The binder covers a surface of a bacterial response regulator receiver protein where helices flank the exposed edge of a β-sheet. It is a nanobody of 121 residues. In the starting design, its CDR3 pairs with the target's edge strand, while CDR1, CDR2 and part of the framework meet a neighbouring helix and loop.

Target sequence: MTKDINVMIVDDEREILKMLETAFRKSEFKSVKSFYNPVEAVRAYDGSNFDVVLLDIMMPEMDGIEVLNKLKEKNKNVKVIMMTAYSTLDRVLKSHKIGADHYILKPFRNLRDVEAKIRQVLAE

Starting nanobody: QVQLVESGGGMVQPGGSLRLSCAASGFTSSRSYSSWVRRAPGKGPEWVSVINDNGGSTSYADSVEGRFTISRDNAKNTLYLQMNSLKPEDTALYYCARLVIDESLLATIYWGQGTQVTVSS

In silico complex, binder last:
């Protein structure tokens, strides 16, 4: 099921990228590509080369909401799961420009649930 | 099965009042933040108010603070927005939104279809 799935991960914390890459190495995703730099992630996205994007909200150079908007300029139907802290969820609702409906809270409870959320979003 | 249905919109003169309701159904989790968002003609969405899961914390946009009150009745699974001292600039389609957090720290935002509020001078 996941063999045809290309995953993008964008996060400015190298520990998070390594943790997710390691967890997804045993998954049957077709590819997993991580980006520390949000500008490079936006440049690499062509509108169809990734099926789902895991996207951190709080990044200093370009925050995740800005990244999300730029991805949607290339594909309005891009499937994005935002990664954020519980303490910022009310701020998420206060944003009147949210284009993502799916979120994973850090710290992750377990990495199986992250993979399950990807499958849930792709089944939509 | 998950649904949010807004009601209580309508036409009212400036200075009037309306109470919006948002009935929620099909949710299996009680942990949520709930919000009202509005979209005026030709404009993007504007956040109005947010309330936490037990009603102990509320917040309002500056443009509505003092005039609007958000509340929830968890027994009825219903969110409310009491709107007083309405102004023409409050004219908009009002949506409720519910951010639901499950035990695995996975969250999803659900949206209703909106209820129209028109304040005409």

Every structure and binding effect described here is computed, not measured. Residues are numbered sequentially along each chain, without an antibody numbering scheme. Each variant is made from, and compared with, the best design so far, called the template.

## Variant 1

Q: What does R31I+A107Y, spanning CDR1 and CDR3, do?

A: Predicted binding is reduced, so the template stays. Binder Arg31 only grazes target Tyr86, while binder Ala107 shares a backbone hydrogen bond with target Tyr103. The variant cannot be placed reliably. Tyrosine may crowd the paired strands, but neither change is tested alone.

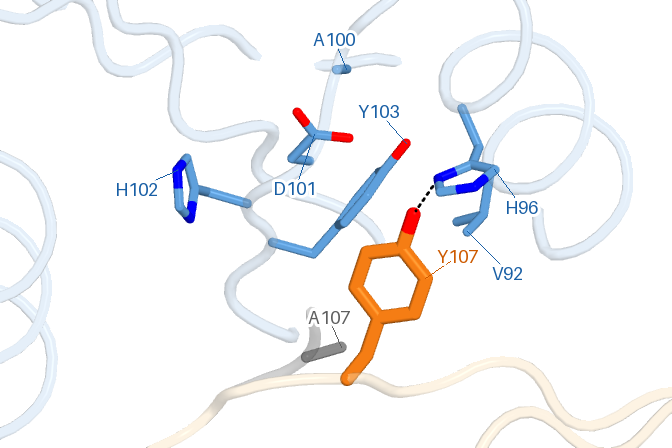
A107Y near target His102 and Tyr103, with the old side chain gray, the new one orange and target residues blue. Each close-up shows one of several predicted models, with close polar atoms joined by dashes; the description keeps to bonds found in a majority of the models.

## Variant 2

Q: How does I109M in CDR3 fare?

A: This variant is expected to be a much stronger binder and becomes the template. Like isoleucine, methionine bonds through its backbone to target Asp101 and touches target Tyr103, but it also packs against the target's Leu93 and Asp101. Its flexible, unbranched chain probably fits better between helix and strand. Binder Trp47 and Leu99 gain contacts too, although binder Ser59 loses its hydrogen bond to target Lys94.

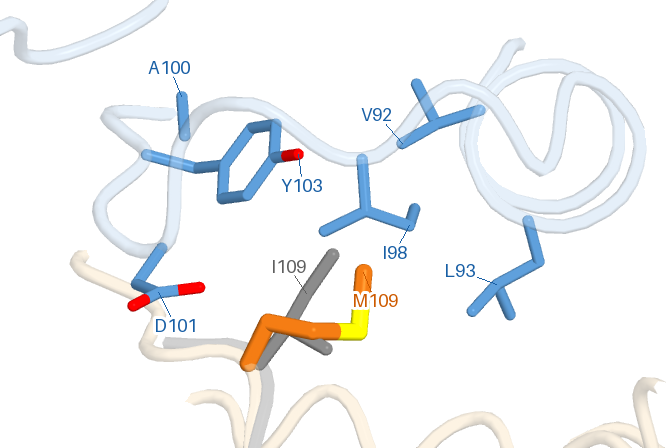
I109M beside target Leu93, Asp101 and Tyr103.

## Variant 3

Q: What follows from L106W in CDR3?

A: A weaker binder is expected, and leucine stays. Both side chains lie against target Ile104, Asp113 and Lys117. Despite new hydrogen bonds from CDR2, binder Ser104 and Ala107 lose theirs to target Asp113 and Lys117, suggesting that the bulky ring displaces the loop.

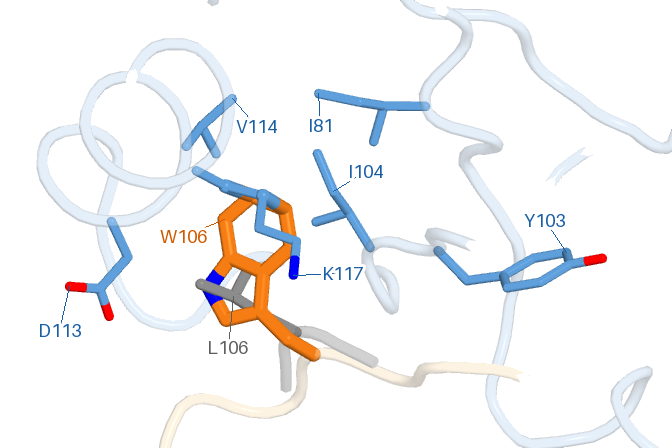
L106W among target Ile104, Asp113 and Lys117.

## Variant 4

Q: How does A107H in CDR3 compare with the template?

A: Predicted binding is greatly reduced, and the change is dropped. The alanine's backbone hydrogen-bonds to target Tyr103 and Lys117, whereas histidine yields no dependable complex. Together with the earlier tyrosine, this suggests little room for a ring here.

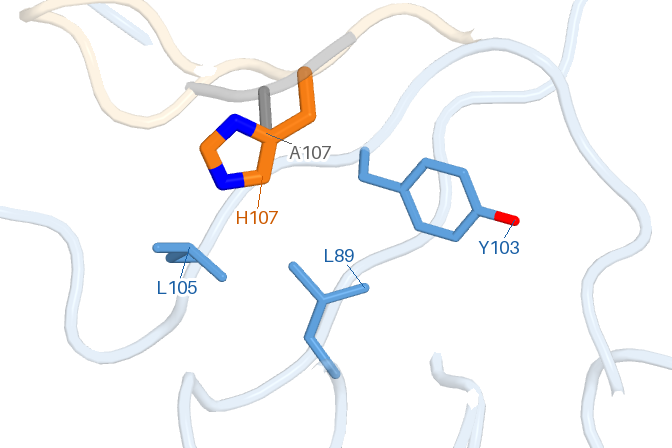
A107H near target Leu89, Tyr103 and Leu105.

## Variant 5

Q: What is the effect of S104N in CDR3?

A: Predicted binding is essentially unchanged, so serine is kept. Asparagine still touches target Asp113 but lacks serine's hydrogen bond to it, which implies that this bond contributes little.

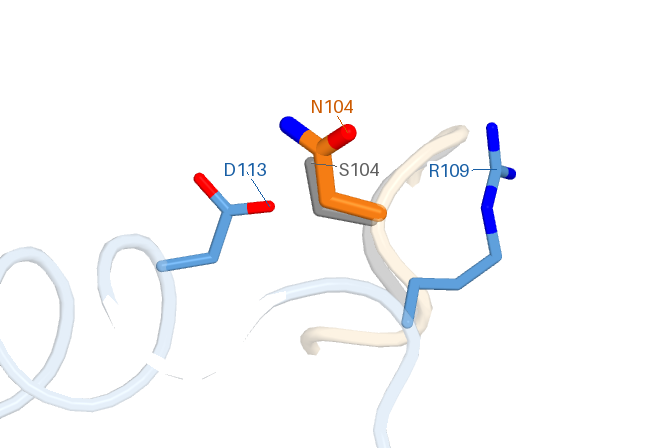
S104N beside target Arg109 and Asp113.

## Variant 6

Q: What happens with L105I in CDR3?

A: The variant is expected to be a weaker binder and is set aside. Isoleucine keeps the backbone bond and packing with target Leu105 and adds contact with target Ile104 and Phe108. However, binder Glu103 loses its backbone bond to target Arg109, and binder Ser104 its packing against target Asp113. Branching close to the backbone may distort the loop.

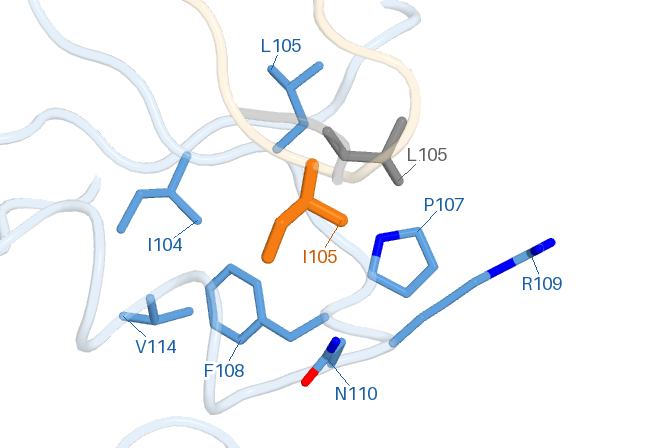
L105I with target Ile104, Leu105, Phe108 and Arg109.

## Variant 7

Q: How does L106D in CDR3 turn out?

A: Predicted binding is sharply reduced, and the template stands. No trustworthy complex emerges. Aspartate probably fails to replace leucine's nonpolar contact with target Ile104 and Lys117, and would bring a negative charge close to target Asp113.

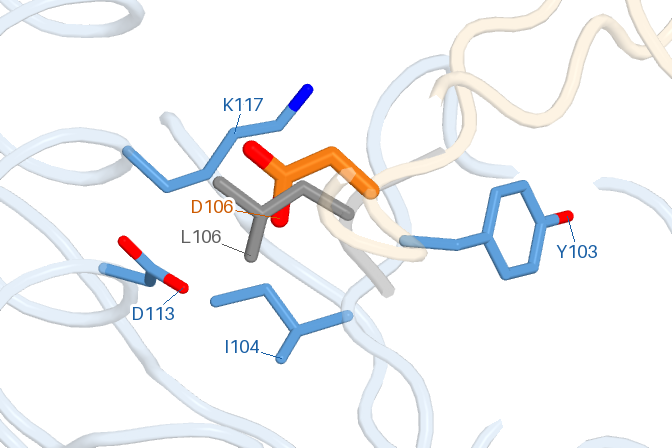
L106D near target Ile104, Asp113 and Lys117.

## Variant 8

Q: What does L105G+A107G in CDR3 do?

A: Predicted binding is improved, and both changes enter the template. Binder position 105 gives up packing against target Leu105, yet the backbone bonds to target Leu105, Tyr103 and Lys117 persist. Binder Arg31 now rests against target Tyr86. This stretch seems to grip mainly through its backbone, though neither glycine can be credited separately.

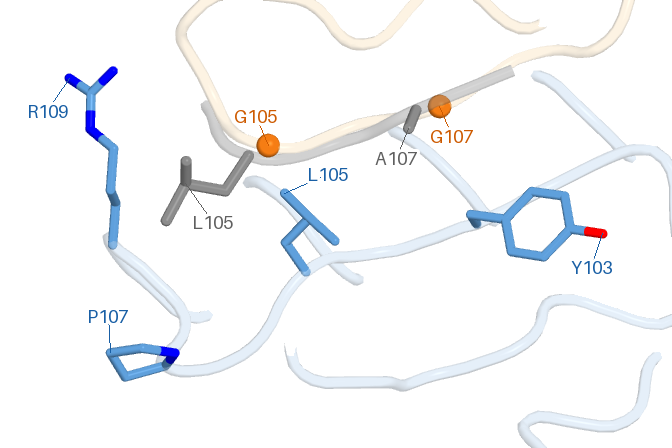
L105G+A107G alongside target Tyr103 and Leu105.

## Variant 9

Q: How does Y33F+S104M, in CDR1 and CDR3, fare?

A: It is expected to be a weaker binder, so neither change is kept. Phenylalanine preserves ring packing on the helix but lacks the hydroxyl for hydrogen bonds to target Tyr86 and Asp90. Methionine packs against target Asp113, which serine only brushes in this template. Binder Ser59 and Leu99 also lose helix contacts. The missing hydroxyl is a plausible cause, but is not isolated.

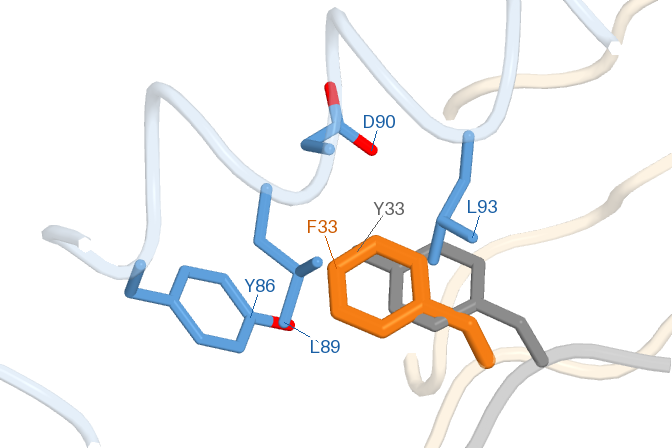
Y33F with target Tyr86, Leu89, Asp90 and Leu93.

## Variant 10

Q: What comes of R31D in CDR1?

A: Predicted binding is reduced, and arginine stays. Its long side chain lies against target Tyr86, while aspartate makes no lasting contact, perhaps for lack of reach. Binder Leu99 also loses contact with target Leu93, and binder Trp111 its hydrogen bond to target Asp101.

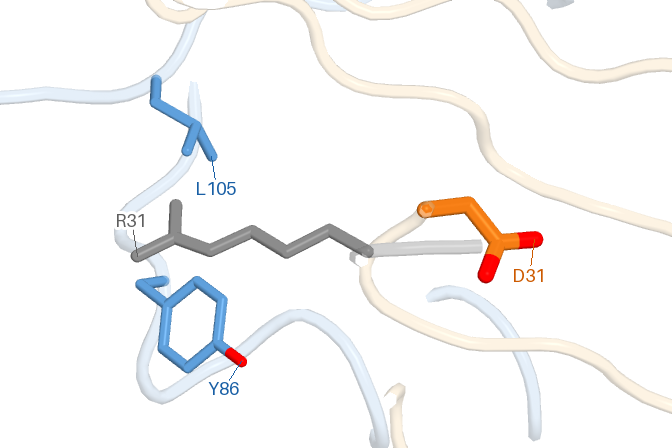
R31D near target Tyr86 and Leu105.

## Variant 11

Q: What is the result of I101N in CDR3?

A: A much weaker binder is expected, and the change is discarded. Isoleucine sits against target Tyr86 and Leu105, while the asparagine variant has no reliable placement. A polar amide probably suits this hydrophobic patch poorly.

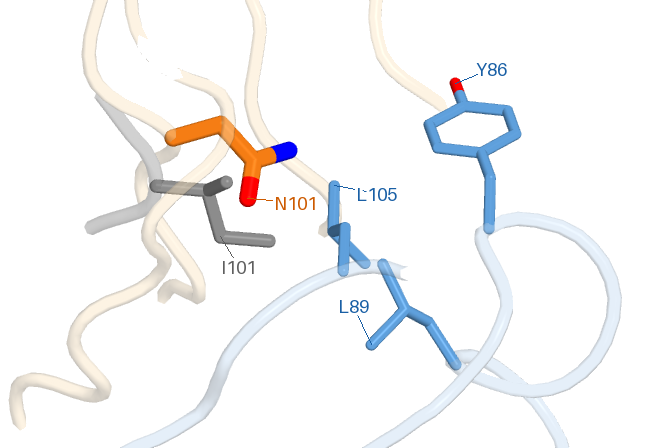
I101N among target Tyr86, Leu89 and Leu105.

## Variant 12

Q: How does Y33S in CDR1 compare?

A: Predicted binding is greatly reduced, so tyrosine remains. Serine only skims target Leu89 and Leu93, giving up the ring's packing and the hydrogen bonds to target Tyr86 and Asp90. Nearby contacts rearrange, with binder Ser57 and Ser59 losing bonds to target Lys94. Gains elsewhere apparently cannot replace the tyrosine.

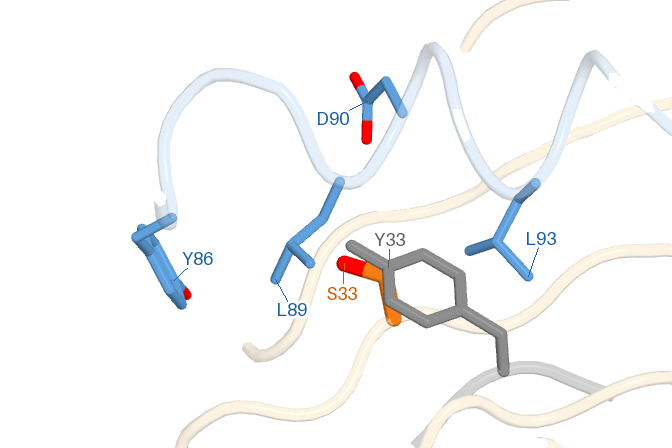
Y33S beside target Tyr86, Leu89, Asp90 and Leu93.

## Variant 13

Q: What does G55D in CDR2 do?

A: The variant is expected to be a stronger binder and becomes the template. Neither glycine nor aspartate steadily touches the target, so direct contact does not explain the result. The effect may be indirect: binder Asn52 gains a hydrogen bond to target Asp90, and the backbone of binder Trp47 bonds to target His96.

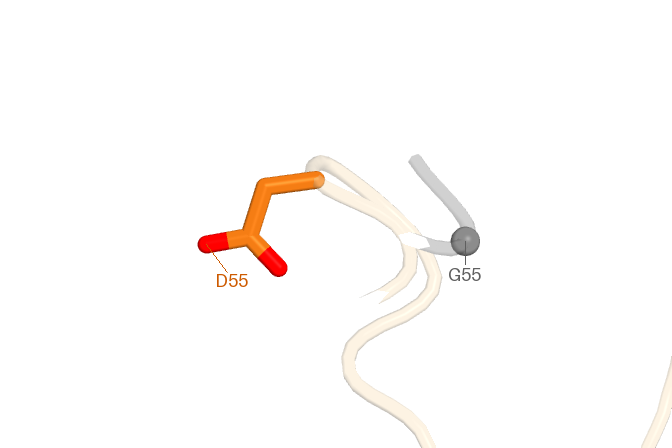
G55D, with the old binder laid onto the new pose and no target residue close enough to draw.

## Variant 14

Q: What happens with Y33R+I101G, in CDR1 and CDR3?

A: Predicted binding is severely reduced, and the template is retained. No credible complex is obtained. Both original side chains touch target Tyr86, so replacing them probably strips away the packing around it, although their shares in the loss cannot be separated.

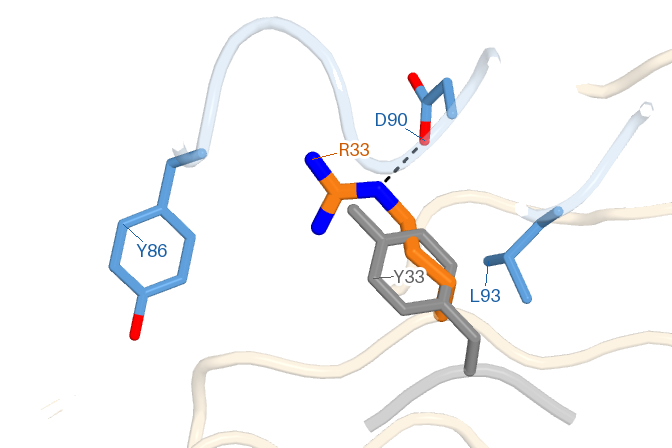
Y33R near target Tyr86, Asp90 and Leu93.

## Variant 15

Q: How does L99V in CDR3 turn out?

A: It is expected to be a far weaker binder, and leucine is kept. Valine still touches target Leu93 and Tyr103 but no longer reaches target Leu89. Binder Ile101 picks up that contact, yet the shorter valine may leave a cavity between helix and strand.

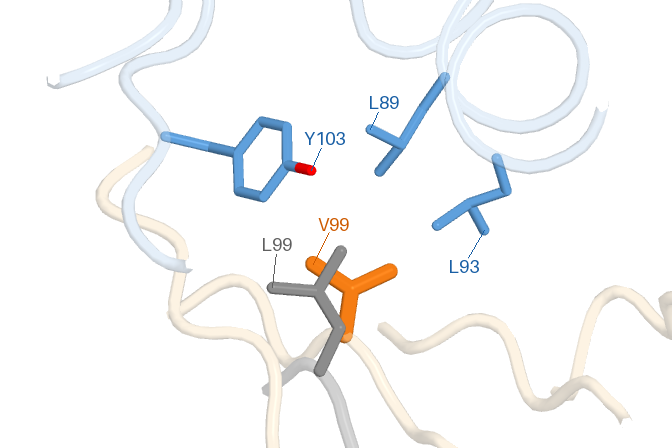
L99V among target Leu89, Leu93 and Tyr103.

## Variant 16

Q: What is the effect of T58E+S59T in CDR2?

A: Predicted binding is about the same, and the pair is not adopted. Binder position 58 loses only a marginal touch on target Lys94, and binder Val50 loses contact with target Leu93. Threonine at 59 keeps serine's hydrogen bonds to target His96 and the backbone of target Lys94, presumably because it also carries a hydroxyl.

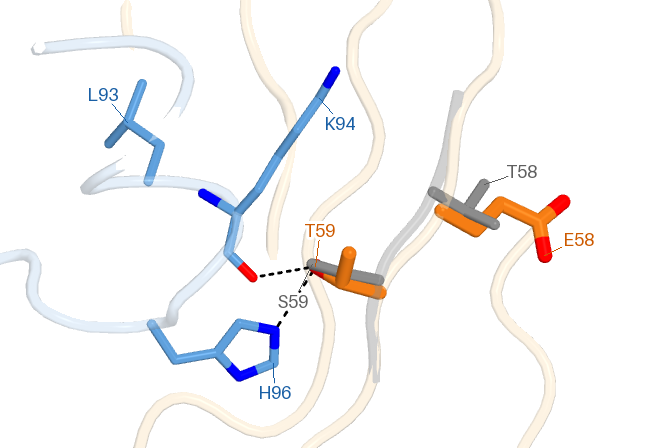
T58E+S59T near target Leu93, Lys94 and His96.

## Variant 17

Q: What follows from S59H in CDR2?

A: Predicted binding is reduced, so serine stays. Histidine keeps the contacts with target Lys94 but loses the hydrogen bond to target His96, as does the backbone of binder Trp47. Binder Val50 shifts from target Leu93 to Lys94. The ring may be too large for this polar network.

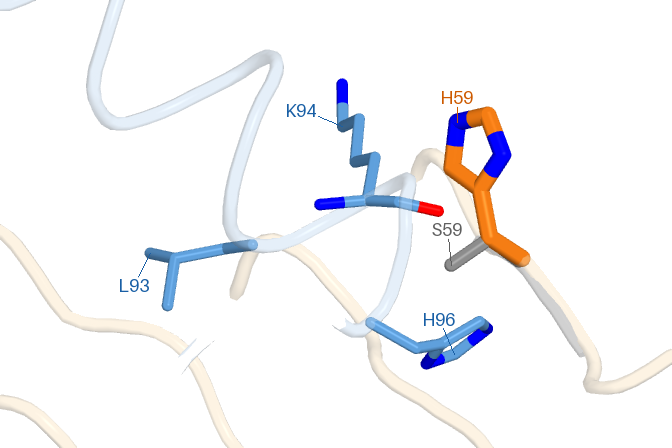
S59H beside target Leu93, Lys94 and His96.

## What this target wants

The best design carries G55D+L105G+G-for-alanine at 107 together with I109M, and is expected to be a much stronger binder than the start.

Final nanobody: QVQLVESGGGMVQPGGSLRLSCAASGFTSSRSYSSWVRRAPGKGPEWVSVINDNDGSTSYADSVEGRFTISRDNAKNTLYLQMNSLKPEDTALYYCARLVIDESGLGTMYWGQGTQVTVSS

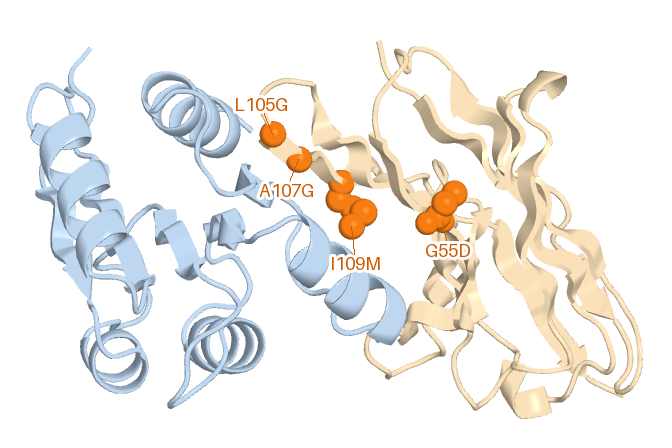
The whole final complex, with the target pale blue, the binder pale orange and side chains that differ from the start as orange spheres.

The predictions favor a CDR3 whose backbone, at positions 105, 107 and 109, pairs with target Leu105, Tyr103 and Asp101 respectively. Glycines at binder 105 and 107 work as a pair, with flexible methionine at 109 and leucine at 106.

Beside the strand, they favor hydrophobic binder Leu99 and Ile101 covering target Tyr86, Leu89, Leu93, Tyr103 and Leu105. Binder Tyr33 offers the helix both a ring and a hydroxyl, and binder Arg31 reaches target Tyr86. In CDR2, a small hydroxyl side chain suits position 59, and Asp55 appears to help indirectly.

The changes to avoid in the binder are rings at 107 or 59, tryptophan or aspartate at 106, isoleucine at 105, aspartate at 31, a shorter side chain at 99, a polar one at 101, and loss of tyrosine at 33.